# Tuning a nanobody against a molybdopterin converting factor subunit

The starting design is a nanobody set against the small subunit of molybdopterin converting factor from Anoxynatronum, possibly just one domain of that protein. Computation, not measurement, supplies every structure here and every verdict on whether a change strengthens binding, weakens it or leaves it alone.

Target sequence: MLIHVILAGPLSRYGNGCRELSVEGEKGWQVADLISHLKIPEMSYSFVSIGGRKVEEHRPLSEGVVVTVFPPVSGG

Starting nanobody: QVKLEESGGGLVQAGGSLRLSCAASGSDVRLDIMGWFRQAPGKEREFVADIVEIFDLIYYADSVKGRFTIYRDNYKNTVYLQMNSLKPEDTAVYYCNAYSQAARGFYWGQGTQVTVSS

Computed backbone of the complex, before any changes:
Amino acid sequence: MLIHVILAGPLSRYGNGCRELSVEGEKGWQVADLISHLKIPEMSYSFVSIGGRKVEEHRPLSEGVVVTVFPPVSGG
Amino acid sequence: QVKLEESGGGLVQAGGSLRLSCAASGSDVRLDIMGWFRQAPGKEREFVADIVEIFDLIYYADSVKGRFTIYRDNYKNTVYLQMNSLKPEDTAVYYCNAYSQAARGFYWGQGTQVTVSS
Repeated sequence: MLIHVILAGPLSRYGNGCRELSVEGEKGWQVADLISHLKIPEMSYSFVSIGGRKVEEHRPLSEGVVVTVFPPVSGG
Repeated sequence: QVKLEESGGGLVQAGGSLRLSCAASGSDVRLDIMGWFRQAPGKEREFVADIVEIFDLIYYADSVKGRFTIYRDNYKNTVYLQMNSLKPEDTAVYYCNAYSQAARGFYWGQGTQVTVSS
């Protein structure tokens, strides 16, 4: 299952300096599984979006989905 | 096709200021994320600042917080980077970056050189 990932702000570090990457996921993956695969610590991201809408970490992923990961806004 | 054009780079003394501009042209596609990366010689490209329009979020790299300000002019589809209190370690080529969800497209400018002398 091919998943497209966009890493907002400083999270691009988890894509080897790339803001966009493709991930080969397994059937049954949820957002939380993708985050774990990317090795993004829970404290390093705030939420994810699909189709411009915030989604829960248990949201199932589908073929060709675009997931954008957002870090916390610090100092705010 | 979307084109990003950076301007405003140059040579400045440490402690000085510069304002970078990035104008987007060539398509009606909405740009959902616009921002800045930089690359110093012999180093990897690093994140500087982002504006995420759909969620009204602004992000900065820790190394520039309090010194740099990113902002946008929606009429001109232009993003700016105000860089204050510049340091020699800010010396780099600065690249504008944009992402469009609708086009599933990533766009990069050609870069503008910023050189901060001590």

Residues are numbered sequentially along each chain, without an antibody numbering scheme.

The nanobody's CDR2 covers a stretch of target strands and loops. Its Phe55 lies against the target's Phe47, Ser49, Lys54 and Phe70, its Tyr59 reaches the loop around Pro71, and its Asp50 forms a salt bridge with the target's Arg19. CDR3 meets the target's Ile6, Arg19, Glu20, Gly51, Gly64 and Val66. From the framework, Phe37 rests on the target's Ser12 and Arg19, and the nanobody's own Phe47 on Gly9 and Pro10.

Each design is built from and compared with the best so far, called the reference. Changes always refer to the nanobody.

## 1. F55G/Y99D

Phe55 in CDR2 contacts the target's Phe47, Ser49, Lys54 and Phe70, while Tyr99 in CDR3 rests on its Ile6. What happens when these rings give way to glycine and aspartate?

Prediction: The design binds worse, and no reliable pose emerges. Glycine probably leaves an aromatic patch uncovered, and aspartate brings charge to a nonpolar contact. Either could be responsible.

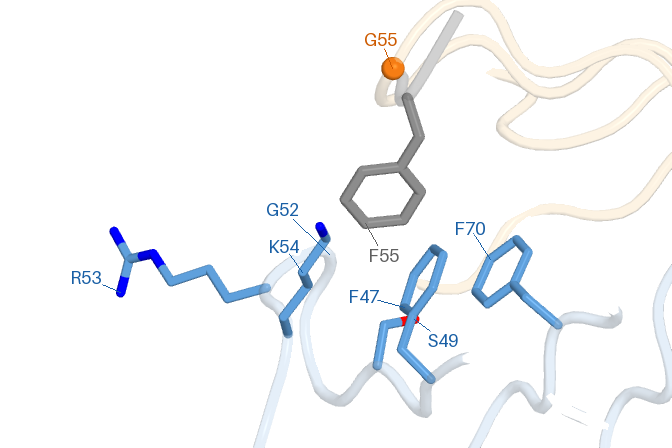
F55G near the target's Phe47, Ser49, Lys54 and Phe70, with the old side chain in gray, the new in orange and target residues in blue. These views use one predicted model apiece and draw its polar contacts as dashes; the text goes by what most predictions agree on, which may be fewer bonds.

## 2. F55S/F106Y

Phe55 becomes a small, polar serine, and Phe106, which lies in CDR3 against the target's Ile6, Arg19 and Glu20, gains a hydroxyl. How does this pair fare?

Prediction: The effect is strongly negative, and the nanobody cannot be placed with confidence. Serine seems a poor substitute for a ring between the target's phenylalanines, though Tyr106 may contribute.

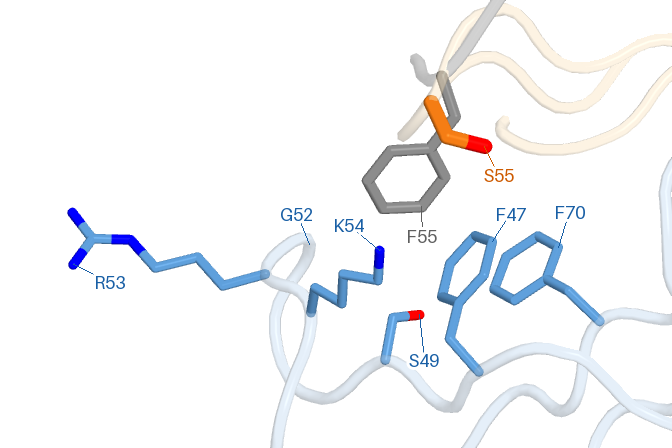
F55S beside the target's Phe47, Ser49, Lys54 and Phe70.

## 3. F55L/I58V

Leucine keeps position 55 hydrophobic, while valine shortens Ile58, a CDR2 residue that only grazes the target's Val73. What do these conservative changes do?

Prediction: The design binds far worse, with an uncertain pose. Since Ile58 is so peripheral, suspicion falls on Leu55: the target may need a flat ring as well as hydrophobicity.

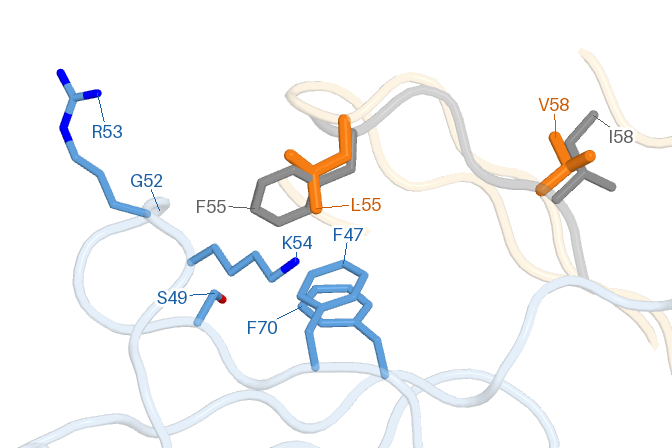
F55L/I58V with the target's Phe47, Ser49, Lys54 and Phe70.

## 4. Y59L/Q101F

Tyr59 touches the target's Gly9, Pro71 and Val73 and hydrogen-bonds to the Pro71 backbone. Gln101 in CDR3 lies against the target's Gly51. What if both become nonpolar?

Prediction: Binding is about the same, so the reference stays. Leu59 loses the hydrogen bond but covers the target's Ala8, Gly9 and Pro71, and Phe101 sits on Gly52. The nanobody's Ile33 and Leu57 also reach the target's Phe70, so new packing may offset the loss.

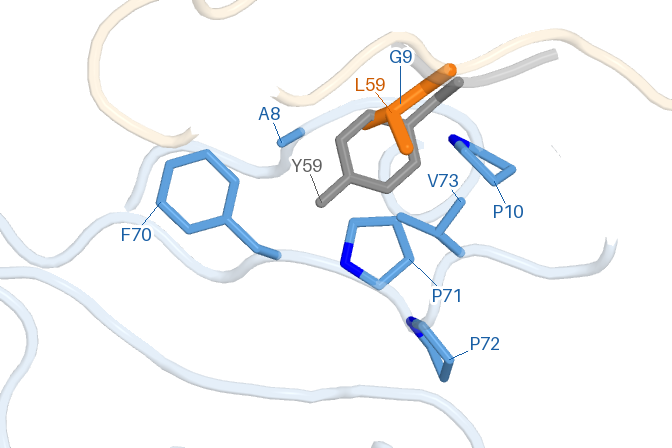
Y59L among the target's Ala8, Gly9, Pro71 and Val73.

## 5. I33D/F106H

Ile33 in CDR1 only brushes the target's Ile6, Arg19 and Thr68, and Phe106 leans on Ile6, Arg19 and Glu20. How do aspartate and histidine compare?

Prediction: The effect is negative. Asp33 forms a salt bridge with the target's Arg19, and His106 keeps the old ring's partners. Stripping water from these more polar groups may cost more than the bridge returns.

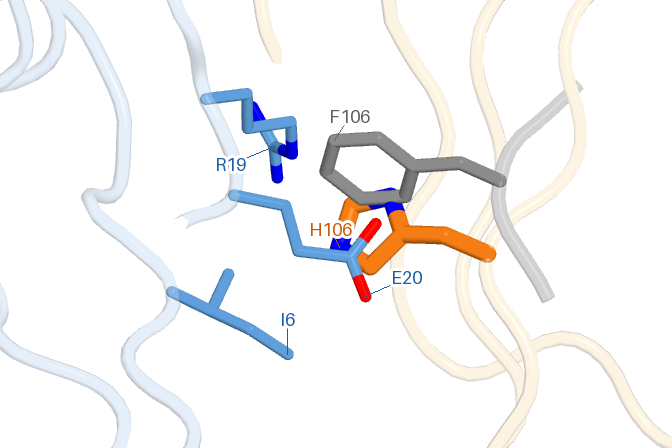
F106H next to the target's Ile6, Arg19 and Glu20.

## 6. Y99F/Q101E

Tyr99, on the target's Ile6, loses its hydroxyl, and Gln101, on the target's Gly51, becomes acidic. Which way does binding move?

Prediction: This design binds better and becomes the reference, carrying both changes forward. Phe99 now touches the target's Val66 as well as Ile6, Glu101 hydrogen-bonds to the backbone of Gly51 and Gly52, and Phe55 additionally reaches Arg53. A nonpolar ring plausibly suits the aliphatic patch, and a carboxylate suits exposed backbone NH groups, but their shares cannot be separated.

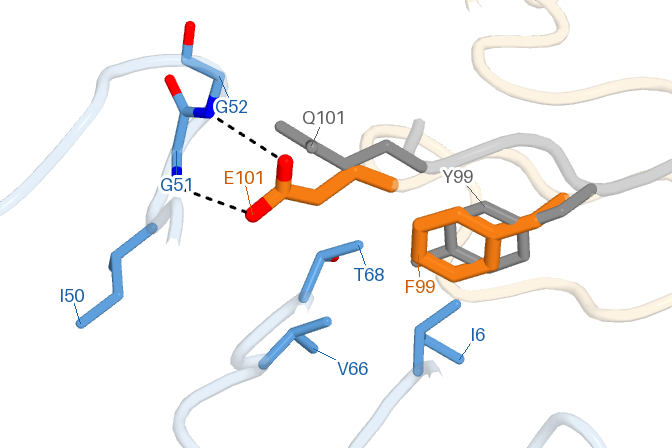
Q101E/Y99F with the target's Ile6, Gly51, Gly52 and Val66.

## 7. I33E

Ile33, in faint contact with the target's Ile6, Arg19 and Thr68, becomes glutamate. What does this longer acid do on its own?

Prediction: The design binds worse. Glu33 makes a salt bridge with the target's Arg19, while Tyr59 loses contact with Gly9. Arg19 already pairs with the nanobody's Asp50, so a second acid may add little while being costly to bury. That would also fit design 5.

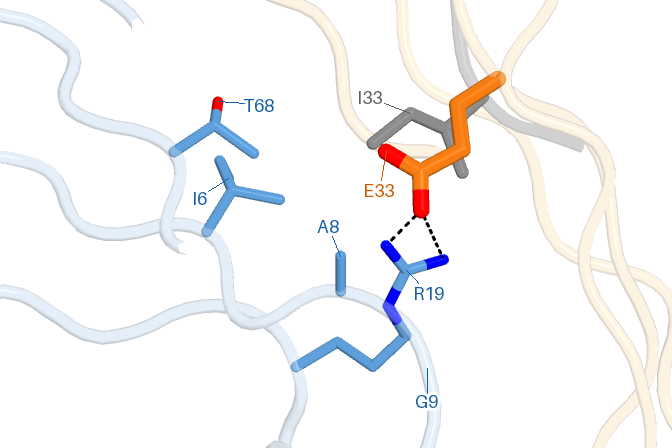
I33E near the target's Ile6, Arg19 and Thr68.

## 8. Y59K/R104K

In the reference, Tyr59 contacts the target's Gly9, Phe70, Pro71 and Val73, retaining its backbone hydrogen bond. Arg104 in CDR3 bonds to the backbone of the target's Gly64. What if both become lysine?

Prediction: The effect is strongly negative, and no trustworthy pose is found. Lys59 would bring charge to a largely nonpolar surface that tolerated leucine, and Lys104 may not reproduce arginine's hydrogen bond.

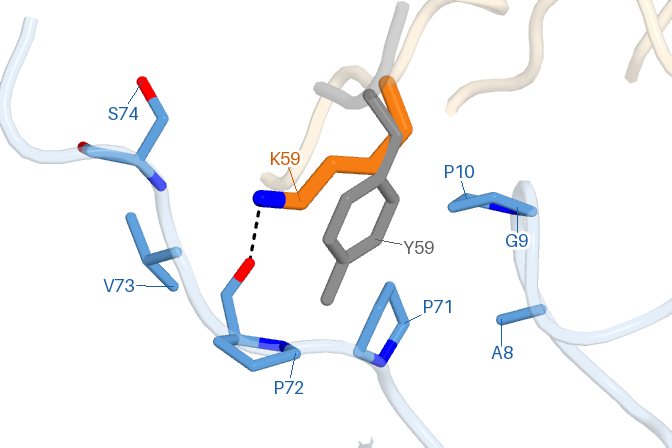
Y59K beside the target's Gly9, Pro71 and Val73.

## 9. F55I/F99Y

Phe55, now touching the target's Phe47, Ser49, Arg53, Lys54 and Phe70, becomes isoleucine. Phe99, on the target's Ile6 and Val66, returns to tyrosine. What follows?

Prediction: The design binds far worse, and its placement is unresolved. Tyr99 was compatible with the starting pose, so the likelier culprit is branched Ile55, which cannot offer a ring's flat face.

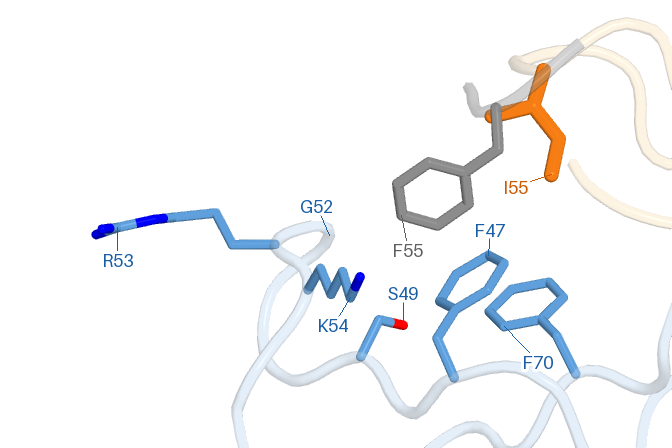
F55I with the target's Phe47, Ser49, Arg53, Lys54 and Phe70.

## 10. D50E/V52L

Asp50 hydrogen-bonds to the target's Gly9 backbone and pairs with Arg19, while Val52, also in CDR2, touches the target's Phe70. What does an extra carbon at each do?

Prediction: The effect is negative. Glu50 keeps both polar links and packs against the target's Ala8 and Gly9, and Leu52 stays on Phe70. Leu57 also reaches Phe70, but the nanobody's Phe106 loses Arg19. The longer side chains may disturb a snug fit, though the contacts give no clear explanation.

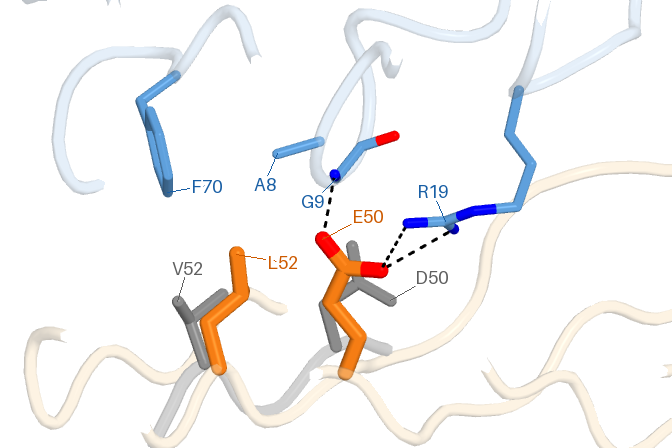
D50E/V52L among the target's Ala8, Gly9, Arg19 and Phe70.

## 11. F106V

Phe106 spans the target's Ile6, Arg19 and Glu20. How does the much smaller valine do there?

Prediction: The design binds better, and Val106 enters the reference. It keeps the target's Arg19 and Glu20 but gives up Ile6. This lone change earns the credit, although the contacts do not show why. Perhaps a compact side chain lets CDR3 settle more easily.

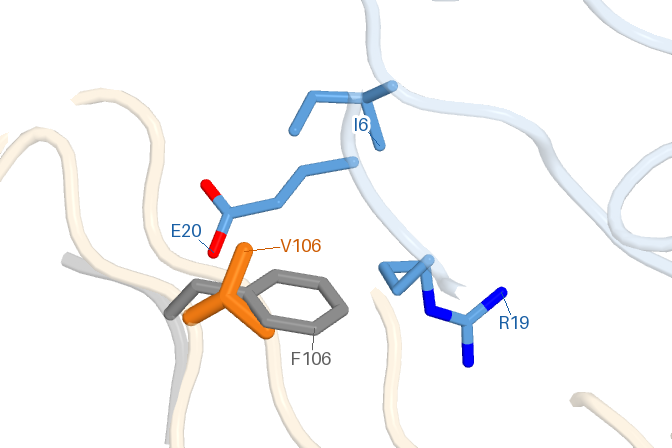
F106V against the target's Ile6, Arg19 and Glu20.

## 12. G35Y/Y59L

Gly35 in CDR1 scarcely meets the target's Arg19. Tyr59 now covers the target's Gly9, Pro10, Pro71 and Val73 and still bonds to the Pro71 backbone. What comes of tyrosine at 35 and leucine at 59?

Prediction: The effect is strongly negative, with no dependable pose. Leu59 was tolerated in design 4, albeit in different company, which points toward bulky Tyr35 crowding the region near the target's Arg19.

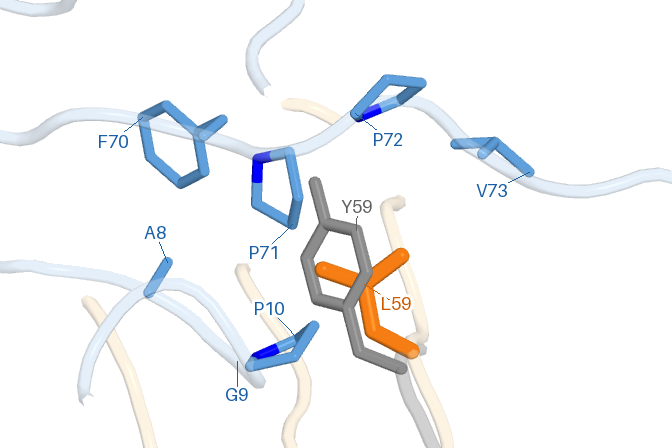
Y59L near the target's Gly9, Pro10, Pro71 and Val73.

## 13. I54T/V106L

Ile54 in CDR2 touches the target's Gly52, and Val106 touches its Arg19 and Glu20. How do a more polar residue at 54 and a larger one at 106 compare?

Prediction: Binding is essentially unchanged, and neither change is kept. Both new residues retain the old partners, while Glu101 loses its hydrogen bond to the target's Gly52. Both positions appear to allow some latitude, unless opposing effects cancel.

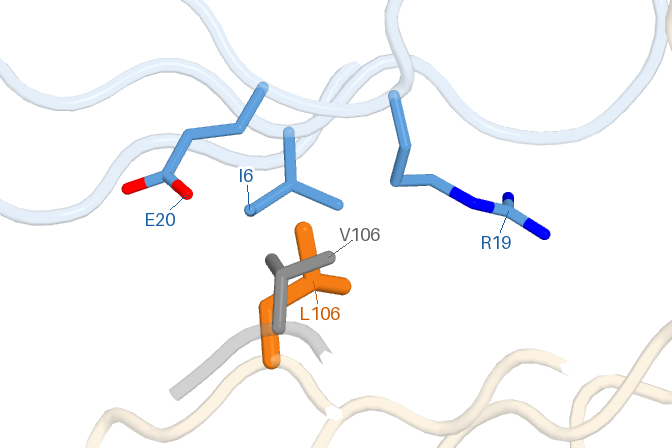
V106L beside the target's Ile6, Arg19 and Glu20.

## 14. D50F/F55Y

Asp50, linked to the target's Gly9 and Arg19, becomes phenylalanine. Phe55, on the target's Phe47, Ser49, Lys54 and Phe70, gains a hydroxyl. What is the result?

Prediction: The design binds far worse, and its pose is left in doubt. Phe50 can make neither the salt bridge nor the side-chain hydrogen bond. That alone might explain the result, so tyrosine at 55 remains an open question.

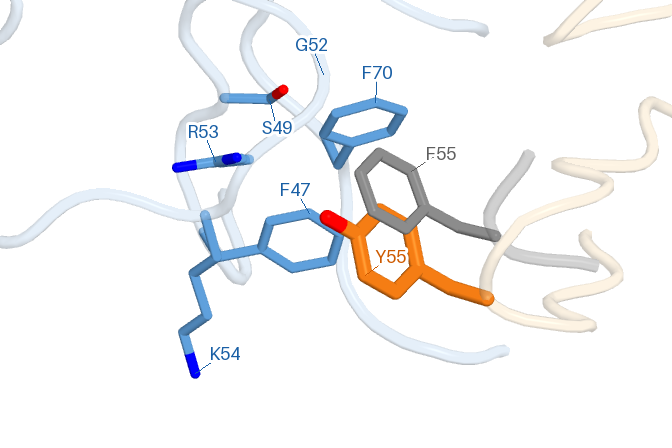
F55Y with the target's Phe47, Ser49, Lys54 and Phe70.

## 15. I54T/F99W

Ile54, on the target's Gly52, again becomes threonine, and Phe99, on the target's Ile6 and Val66, grows to tryptophan. How does this combination fare?

Prediction: The effect is positive, and both changes join the reference. Thr54 and Trp99 keep the same partners, while Glu101 loses its bond to the target's Gly52. Because Thr54 also appeared in the neutral design 13, broader coverage by tryptophan is the likelier cause, though it was not tested alone.

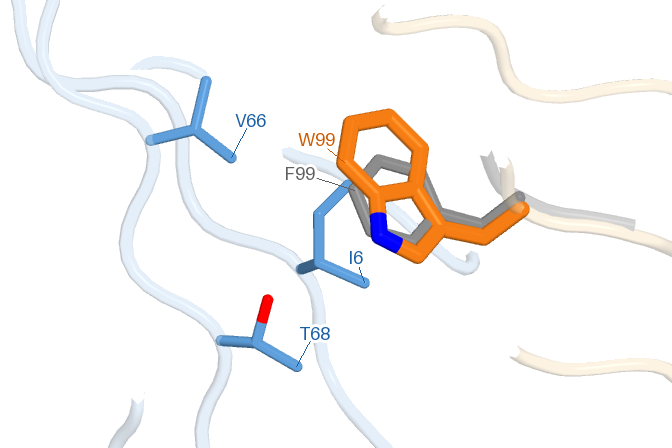
F99W next to the target's Ile6, Val66 and Thr68.

## 16. Y59F/E101K

Tyr59 lies on the target's Gly9, Pro10, Pro71 and Val73 and bonds to the Pro71 backbone. Glu101 packs against the target's Gly51 and bonds to its backbone. What happens when one loses its hydroxyl and the other reverses charge?

Prediction: The design binds far worse. Phe59 loses the hydrogen bond and trades the target's Pro10 for Phe70. Lys101 still touches and bonds to Gly51, while Val106 loses Arg19. Design 4 tolerated losing the bond at 59, so positive charge near the target's Arg53 and Lys54 may matter, though neither change is isolated.

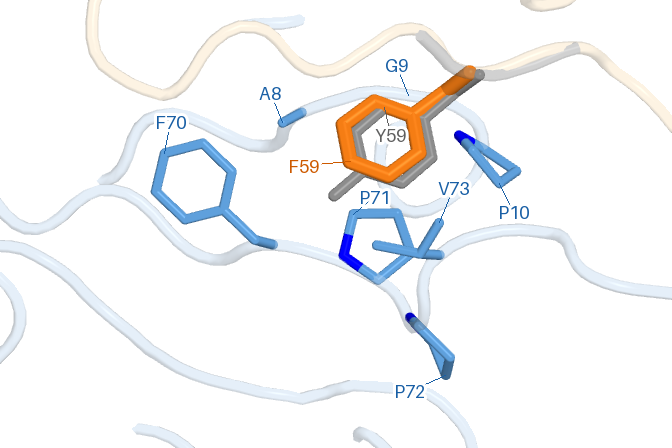
Y59F among the target's Gly9, Pro10, Phe70, Pro71 and Val73.

## What this target wants

The best overall is design 15, which differs from the start by I54T/Y99W/Q101E/F106V. It is predicted to bind far better than the starting design, with a confidently modelled interface.

Final nanobody: QVKLEESGGGLVQAGGSLRLSCAASGSDVRLDIMGWFRQAPGKEREFVADIVETFDLIYYADSVKGRFTIYRDNYKNTVYLQMNSLKPEDTAVYYCNAWSEAARGVYWGQGTQVTVSS

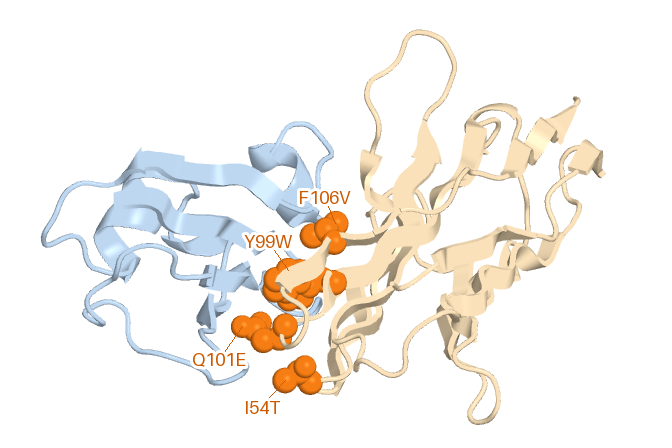
The whole final complex, with the target in pale blue, the nanobody in pale orange and side chains that differ from the start as orange spheres.

In CDR2, the predictions favor keeping Phe55 against the target's Phe47 and Phe70, flanked by Val52 and Leu57. Every design replacing it lost a reliable pose, although each carried another change. They also favor a short acid at 50, linking the target's Gly9 and Arg19, and tyrosine at 59 on the Pro71 loop, where leucine was tolerated once. Position 54 accepts threonine or isoleucine.

In CDR3, they favor a large aromatic at 99 over the target's Ile6 and Val66, glutamate at 101 beside Gly51, and a compact aliphatic residue at 106. The final model also uses Arg104 to bond to the target's Gly64 backbone and Asn97 to bond to Arg19. From the framework, Arg45 bonds to the target's Gly17 backbone, while Phe37 and Phe47 supply packing.

The predictions argue against an acid at 33, even though it forms a salt bridge. With less certainty, since these changes came in pairs, they disfavor small or aliphatic residues at 55, bulk at 35, lengthening 50 and 52, losing the acid at 50, and lysine at 59 or 101.